# Design review: an antibody Fv against a YCII-related protein

The target was a bacterial YCII-related domain-containing protein.

Target sequence: MPSHPVYVVTLRFADKSRAPAHMADHNAWLQRGFEEGVFLLSGSLQPNAGGVIIAHGLARAALETRLTEDPFVSHGVVTTDIAEIAAGRTDPRLAFLTA

Starting design: VH: EVQLVESGGGLVQPGGSLRLSCAASGFTLKKFIMNWVRQAPGKGLEWVGEIVYTGGTTTTHYAESVKGRFTISRDDSKNSLYLQMNSLKTEDTAVYYCARLGVYSFLYDDDDELKAPWGQGTTVTVSS VL: DIVMTQTPLSLSVTPGQPASISCKSSQSLQLSWFSFALNWVLQKPGQSPQRLIYEASNRDSGVPDRFSGSGSGTDFTLKISRVEAEDVGVYYCMQSNYYITFGQGTKLEIK

Folding the sequences together gives this model.
Amino acid sequence: MPSHPVYVVTLRFADKSRAPAHMADHNAWLQRGFEEGVFLLSGSLQPNAGGVIIAHGLARAALETRLTEDPFVSHGVVTTDIAEIAAGRTDPRLAFLTA
Amino acid sequence: EVQLVESGGGLVQPGGSLRLSCAASGFTLKKFIMNWVRQAPGKGLEWVGEIVYTGGTTTTHYAESVKGRFTISRDDSKNSLYLQMNSLKTEDTAVYYCARLGVYSFLYDDDDELKAPWGQGTTVTVSS
Amino acid sequence: DIVMTQTPLSLSVTPGQPASISCKSSQSLQLSWFSFALNWVLQKPGQSPQRLIYEASNRDSGVPDRFSGSGSGTDFTLKISRVEAEDVGVYYCMQSNYYITFGQGTKLEIK
Repeated sequence: MPSHPVYVVTLRFADKSRAPAHMADHNAWLQRGFEEGVFLLSGSLQPNAGGVIIAHGLARAALETRLTEDPFVSHGVVTTDIAEIAAGRTDPRLAFLTA
Repeated sequence: EVQLVESGGGLVQPGGSLRLSCAASGFTLKKFIMNWVRQAPGKGLEWVGEIVYTGGTTTTHYAESVKGRFTISRDDSKNSLYLQMNSLKTEDTAVYYCARLGVYSFLYDDDDELKAPWGQGTTVTVSS
Repeated sequence: DIVMTQTPLSLSVTPGQPASISCKSSQSLQLSWFSFALNWVLQKPGQSPQRLIYEASNRDSGVPDRFSGSGSGTDFTLKISRVEAEDVGVYYCMQSNYYITFGQGTKLEIK
């Protein structure tokens, strides 16, 4: 099993009033995911309902552990949902998702 | 109209202490991340620290240059922000501003909450 | 800490001409699922600072549309399409991704 699934992680606000105290550490957590190459995209879930992260290159259990380390998750700012995708057809720019 | 007014600046000797105040009107300080920013004579803006209330807890964070010497606090009954400055150094000489920097639009639901007011500043001079 | 580097540090502009100020951060300012944690602040002579642009490209209320912000990742630009006398002052970029850091400032003057 050389390739990992593509994950769509939805982060939805559970209590956005808690976000201000944890913004800096959440952003640092997210930055580490991009630096390590496991996060490919982050975006907003419109309108103002939370976020989406596209992840790849790790096992589901490792992703779940990483998500528990998100200060927004551990402090109850957001809840997460993981959709696991077996990558099929891709644009050439995303061919690495099927390798 | 949202306003911030600083006071408490003055001349103090190195090693001394001073407490700055920032009175807010037109909004509730507790709802927002509040900041102190300073500007040494002829220099640029330097962040000093922040205070934030969320989930029943107040937290503060400071720039390394002032950590351990400065303390930010808030009095909700007076809607006022404070900066306690201890062990002052000559390099702390600056105009000190309190500000609502307003940097996260997702936290706020209307245009008034996105405003980023600054006070007029209060001058601290640390000189022997 | 995230280091913010502005260029140029000084700019002298003929009225009616465009101006452009660059800001580079030492690391990405992309917020999680939001825009970018990059703001532009103007301090006019003898006045307190005032924010012009938040989240890289959103103008504050009352800011003329001749001001525009753009950029992504680590590279951001403030443009003034037609400089007016009232635009003189010092322009700072400010990151809010990991606490707060300002650029060095760019002094804009009319020549």

Numbering is sequential along each chain. H: and L: mark the binder's heavy and light chains, and target residues have no prefix. All structures and changes in binding were computed, not measured.

The starting design sat across a helical stretch of the target and the neighbouring strands. The heavy chain gathered around P20, A21 and M23, while CDR-L3 lay along A24, N27 and A28. CDR-L1 reached the strands, placing L:W33 in a largely nonpolar pocket. Each design was built from the best so far, the incumbent, and compared with it.

## CDR-H3 and CDR-L3 on the helical face

H:L107W enlarged a CDR-H3 leucine that rested on P20. With tryptophan there, predicted affinity fell sharply. The variant could not be placed reliably on the target, so crowding by the larger ring is only a possible reason.

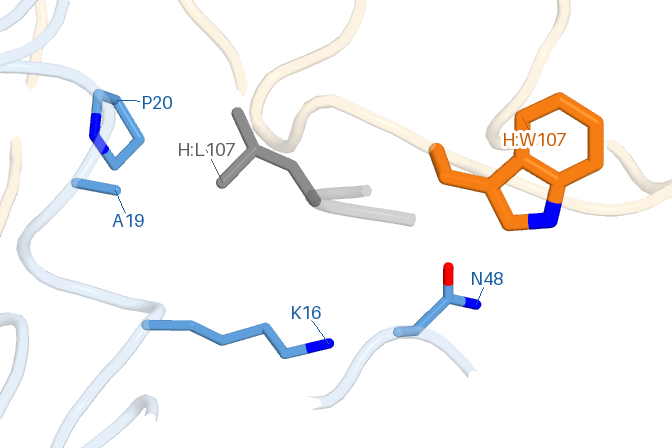
H:L107W overlaid on the earlier pose near K16, A19, P20 and N48, with the old side chain gray, the new one orange and target residues blue. Dashes in these pictures mark polar contacts in a single prediction; the text counts only contacts that most of the models share.

L:N97D put a charge on a CDR-L3 residue that lay against N27 and hydrogen-bonded to it through its own backbone. The variant was predicted to bind less favorably than the incumbent. No dependable pose emerged, but a carboxylate may have been costly to shield from water.

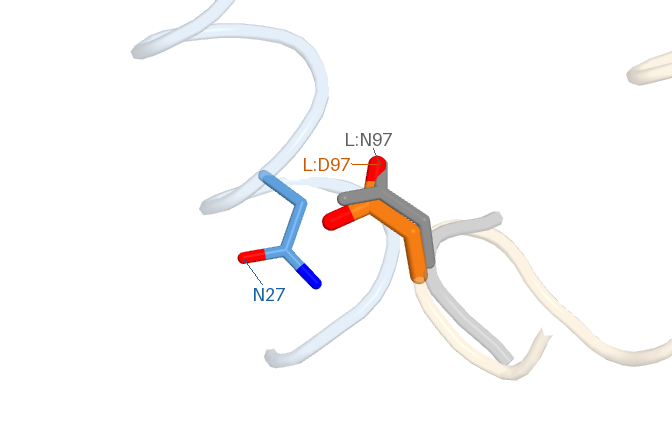
L:N97D beside N27, overlaid on the earlier pose.

L:N97L gave the same neighbour of N27 a nonpolar side chain of similar size. It was predicted to hinder binding severely. Its contacts were also uncertain, though the two results together suggest a preference for a neutral, polar amide.

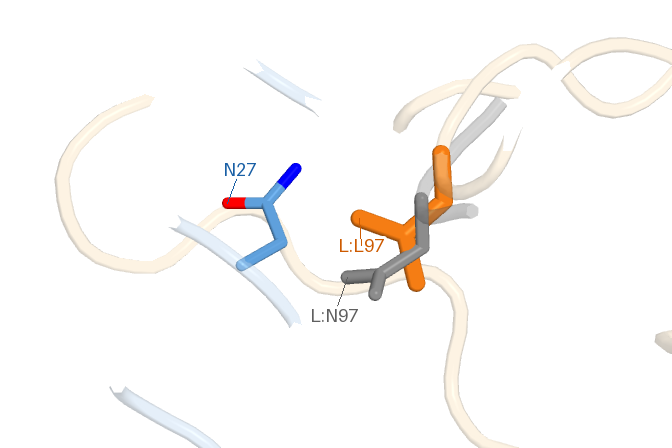
L:N97L beside N27.

L:Y99W enlarged the ring that leaned on A24. With this substitution, computed affinity dropped. The binding geometry was unresolved, and an alanine on a helix may simply have offered little extra surface for a wider ring.

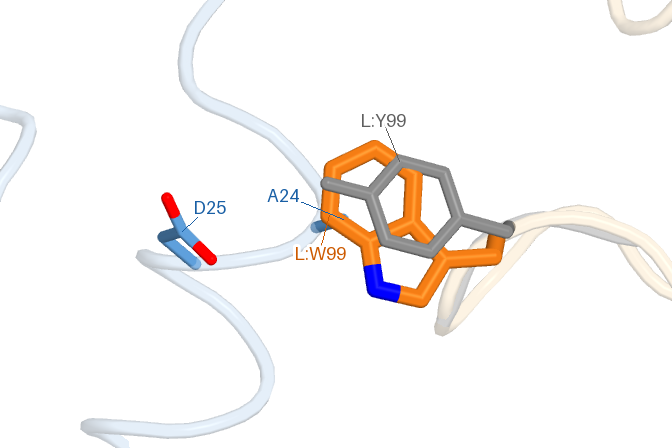
L:Y99W with A24 and D25.

L:Y98W made the same exchange at the tyrosine covering A24 and A28. The variant was computed to bind less well than the incumbent. It gave no trustworthy pose, but tyrosine plausibly fitted this shallow face better.

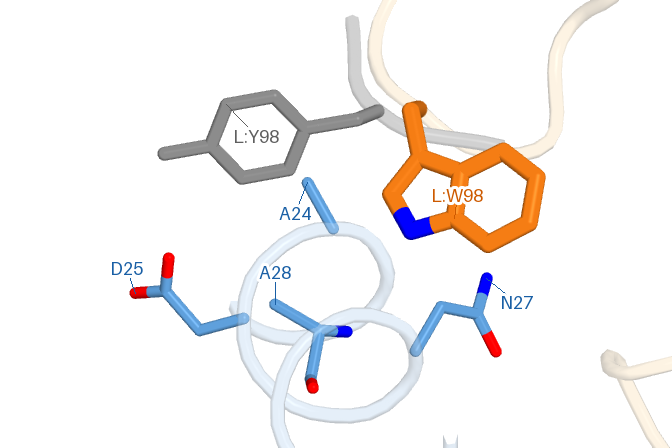
L:Y98W with A24, D25, N27 and A28.

## Nonpolar contacts around P20, F13 and M23

The next design paired H:I33T, at a CDR-H1 contact with P20, and L:L31F, at a CDR-L1 residue that only grazed N27 and S42. The pair was predicted to hinder binding. Without a reliable structure or separate variants, lost nonpolar contact at P20 could not be distinguished from excess bulk in CDR-L1.

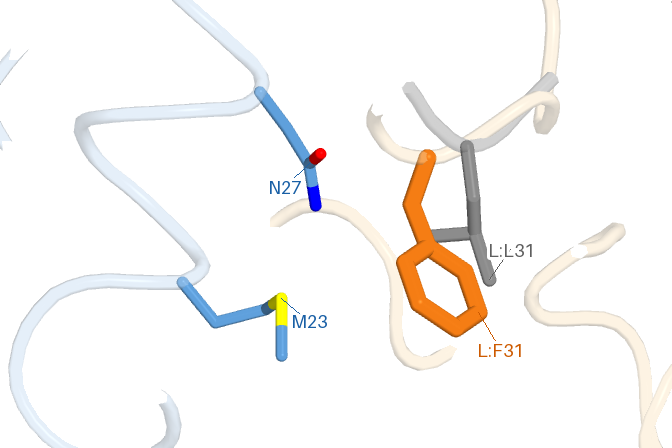
L:L31F with M23 and N27.

H:F106D and H:L107G changed the CDR-H3 tip together. The phenylalanine had touched F13, A19 and M23, with a backbone hydrogen bond to K16, and the leucine had covered P20. With both substitutions, predicted affinity fell steeply. The pose was uncertain, but replacing two hydrophobic side chains with a charge and a gap probably left this patch poorly matched.

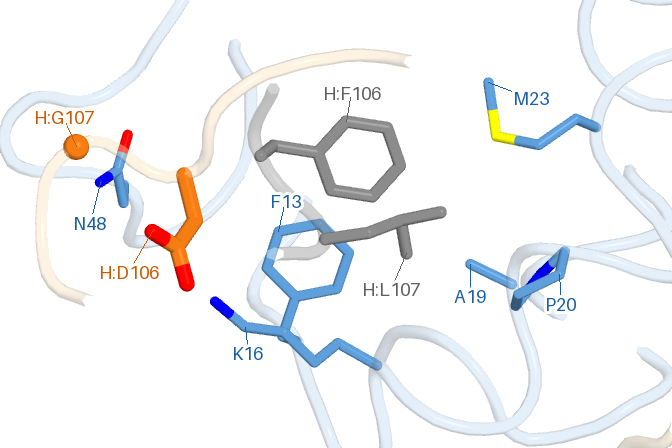
H:F106D and H:L107G overlaid on the earlier pose, with F13, K16, A19, P20, M23 and N48.

L:W33F shrank the ring in the pocket formed by L11, F13, G43, S44, G50, G51, F72 and V78. The variant was predicted to bind about as favorably as the incumbent and was not kept. Phenylalanine retained the hydrophobic partners, reached H26 and made a backbone hydrogen bond to S44, perhaps offsetting lost packing against G43 and S44.

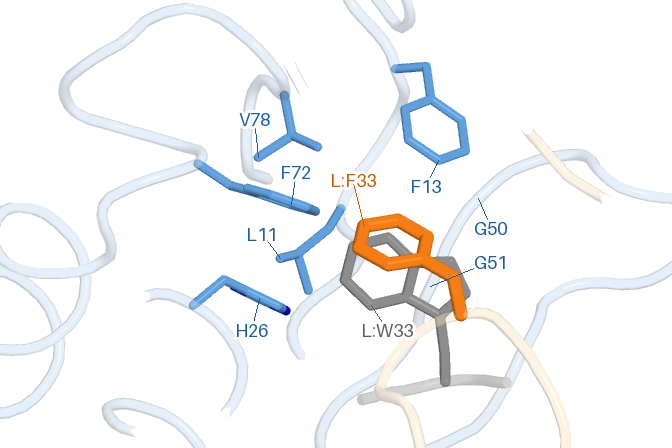
L:W33F among L11, F13, H26, G50, G51, F72 and V78.

H:Y104S with L:Y98I removed two aromatic rings, one on M23 and the other on A24 and A28. The combination was computed to hinder binding greatly. No pose could be trusted. Reduced coverage of the helical face is a plausible cause, though neither substitution was isolated.

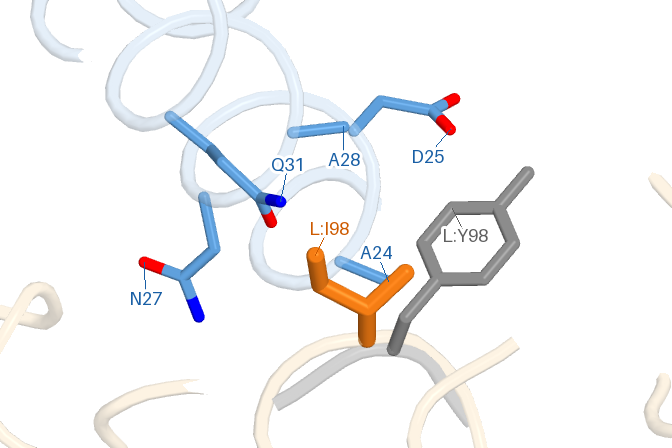
L:Y98I with A24, D25, N27, A28 and Q31.

## CDR-H2 beside R18

H:T54D replaced a threonine that touched R18 and A21 and hydrogen-bonded to the backbone of S17 and R18. With aspartate in place, predicted affinity rose, and this design became the incumbent. H:D54 formed a salt bridge and a backbone hydrogen bond with R18, plus a hydrogen bond to H22. Pairing a carboxylate with the positively charged arginine likely outweighed the contacts given up, including those of H:F106 with A19 and L:W33 with V78.

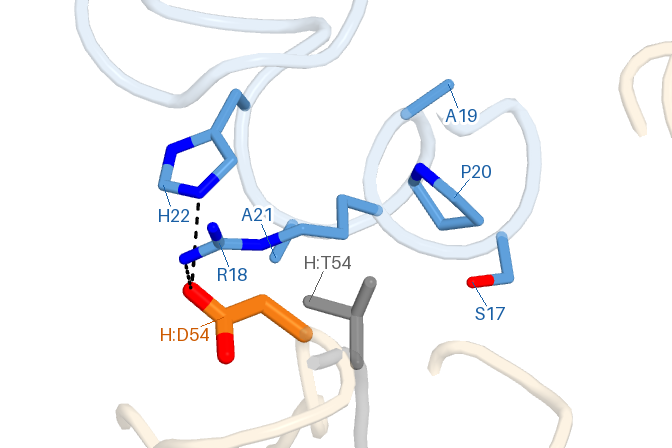
H:T54D with target residues S17 through H22.

## CDR-L1 at the strands, and its partner loops

L:W33F was then made alongside H:D54, where the tryptophan touched its original pocket partners except V78. The variant was computed to bind about as well as the incumbent, so tryptophan stayed. Phenylalanine touched F13, G50, G51 and F72, suggesting that an aromatic ring against this core was sufficient.

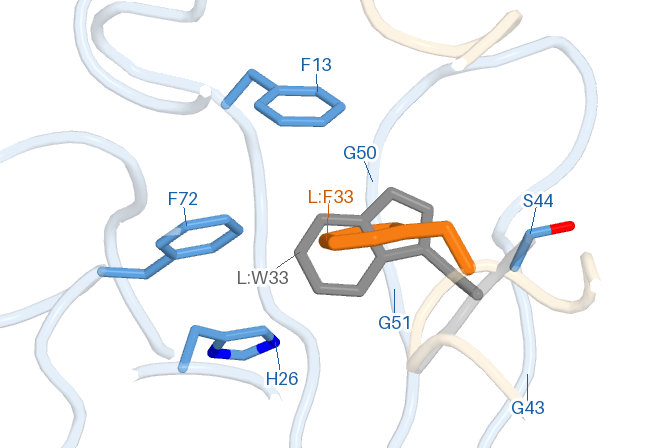
L:W33F among F13, H26, G43, S44, G50, G51 and F72.

L:F34G removed the adjacent side chain, which had rested on F13. It was predicted to help binding and was carried forward. Glycine only brushed G43, and L:W33 lost contact with L11 and G43, but H:L107 now reached F13. Removing the ring may have relaxed CDR-L1 or made room for CDR-H3, although the contacts alone did not explain the gain.

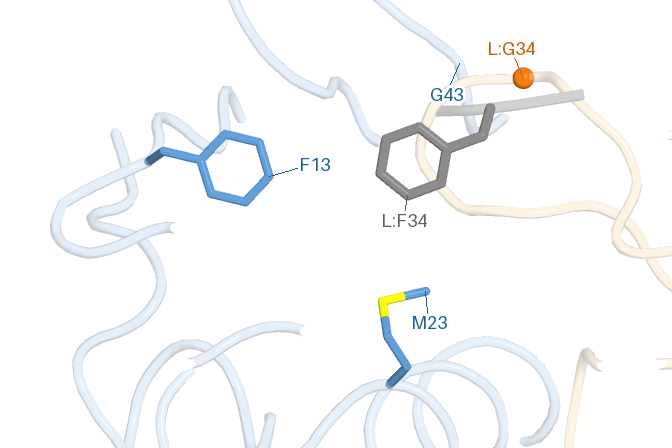
L:F34G with F13, M23 and G43.

L:Q30F replaced a glutamine that skimmed target residues L30 and S42. With the ring added, computed affinity held roughly steady, and the incumbent stood. The phenylalanine settled against S42 and L:W33 regained L11, while a hydrogen bond between the backbones of L:S32 and G43 disappeared. These changes may have cancelled out.

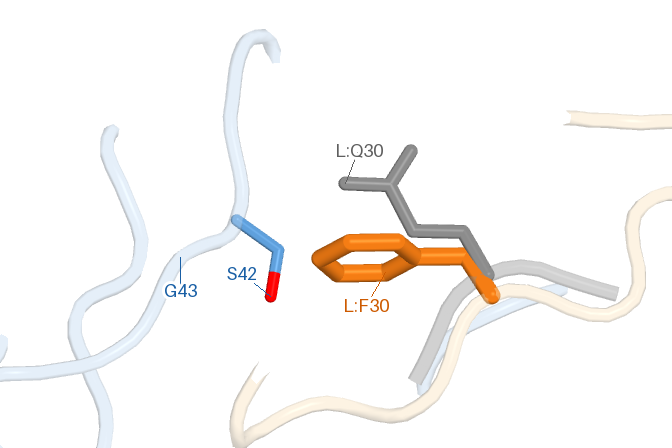
L:Q30F with S42 and G43.

H:I33L was combined with L:W33F. The isoleucine had touched P20, and the tryptophan F13, S44, G50, G51 and F72. This design was predicted to bind more favorably than the incumbent and replaced it. H:L33 stayed on P20, while L:F33 gave up S44 and reached L11 and V78. The backbone bond between L:S32 and G43 was lost here too.

Better nonpolar fit at either site could explain the gain. L:W33F alone had been neutral in the predictions, but only before L:F34G, and H:I33L was never tested alone, so the credit belongs to the pair.

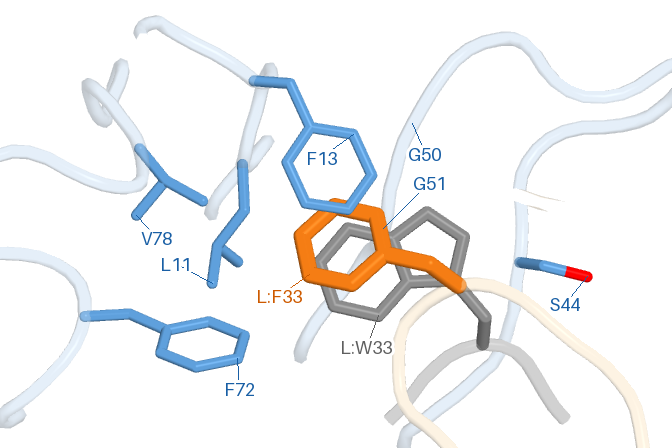
L:W33F among L11, F13, S44, G50, G51, F72 and V78.

L:S32T added a methyl group to a serine that touched and hydrogen-bonded to H26. It was predicted to be about neutral for binding and was not retained. Threonine kept that bond, touched G51 and formed a backbone-to-backbone hydrogen bond with S44. The hydroxyl common to both residues may have mattered more than the added contacts.

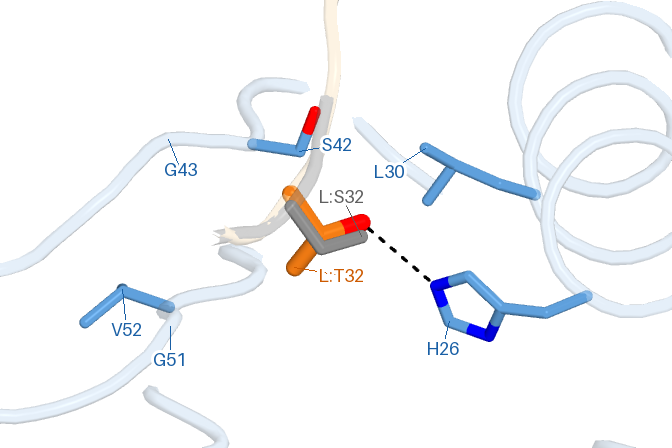
L:S32T with H26, L30, S42, G43, G51 and V52.

L:F33W and L:N97L were made together, changing the ring against L11, F13, G50, G51, F72 and V78 and the asparagine against N27. With both in the binder, predicted affinity fell far below the incumbent's. Tryptophan lost V78 but added packing and backbone hydrogen bonds at S44, and leucine preserved the N27 contacts. Elsewhere, H:D54 gained packing against H22, H:L107 traded K16 for M23, and L:Q27 left Q31. These shifts did not account for so large a drop. Leucine is the likelier cause, given its earlier result alone, but it was not isolated in this background.

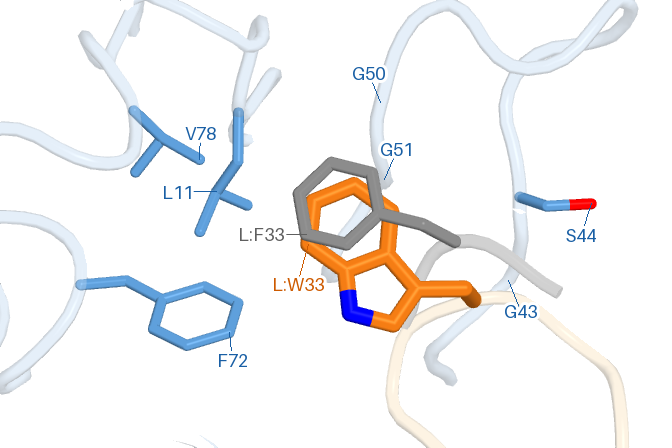
L:F33W among L11, G43, S44, G50, G51, F72 and V78.

## The whole interface

The best design carried H:I33L, H:T54D, L:W33F and L:F34G. It was predicted to bind far better than the start, and its interface was modelled with confidence.

Final design: VH: EVQLVESGGGLVQPGGSLRLSCAASGFTLKKFLMNWVRQAPGKGLEWVGEIVYDGGTTTTHYAESVKGRFTISRDDSKNSLYLQMNSLKTEDTAVYYCARLGVYSFLYDDDDELKAPWGQGTTVTVSS VL: DIVMTQTPLSLSVTPGQPASISCKSSQSLQLSFGSFALNWVLQKPGQSPQRLIYEASNRDSGVPDRFSGSGSGTDFTLKISRVEAEDVGVYYCMQSNYYITFGQGTKLEIK

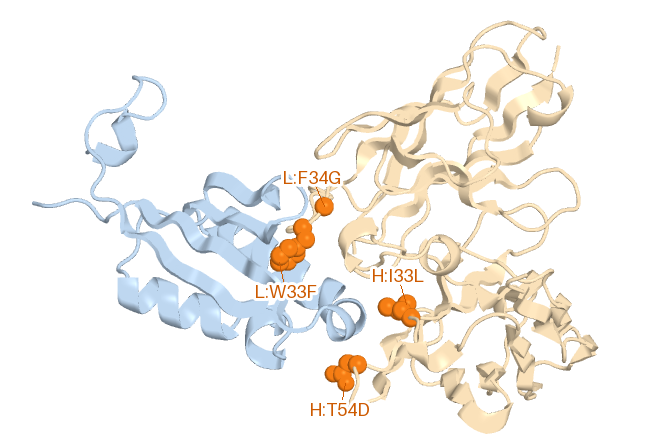
The final complex, with the target pale blue, the binder pale orange and side chains that differ from the start as orange spheres.

On the heavy chain, the predictions favored aspartate at H:54, facing R18 and H22, beside a hydrophobic cover over F13, P20 and M23. H:L33, H:V52, H:Y104, H:F106 and H:L107 supplied that cover.

On the light chain, the favored models filled the strand pocket with an aromatic ring at L:33, with phenylalanine matching tryptophan when exchanged alone. Glycine was preferred to phenylalanine at L:34, and either serine or threonine at L:32 offered H26 a hydroxyl. Along the helix, the predictions favored asparagine at L:97 and tyrosines at L:98 and L:99.

They argued against tryptophan at H:107, L:98 or L:99, against aspartate or leucine at L:97, and against stripping the hydrophobic side chains from the CDR-H3 tip.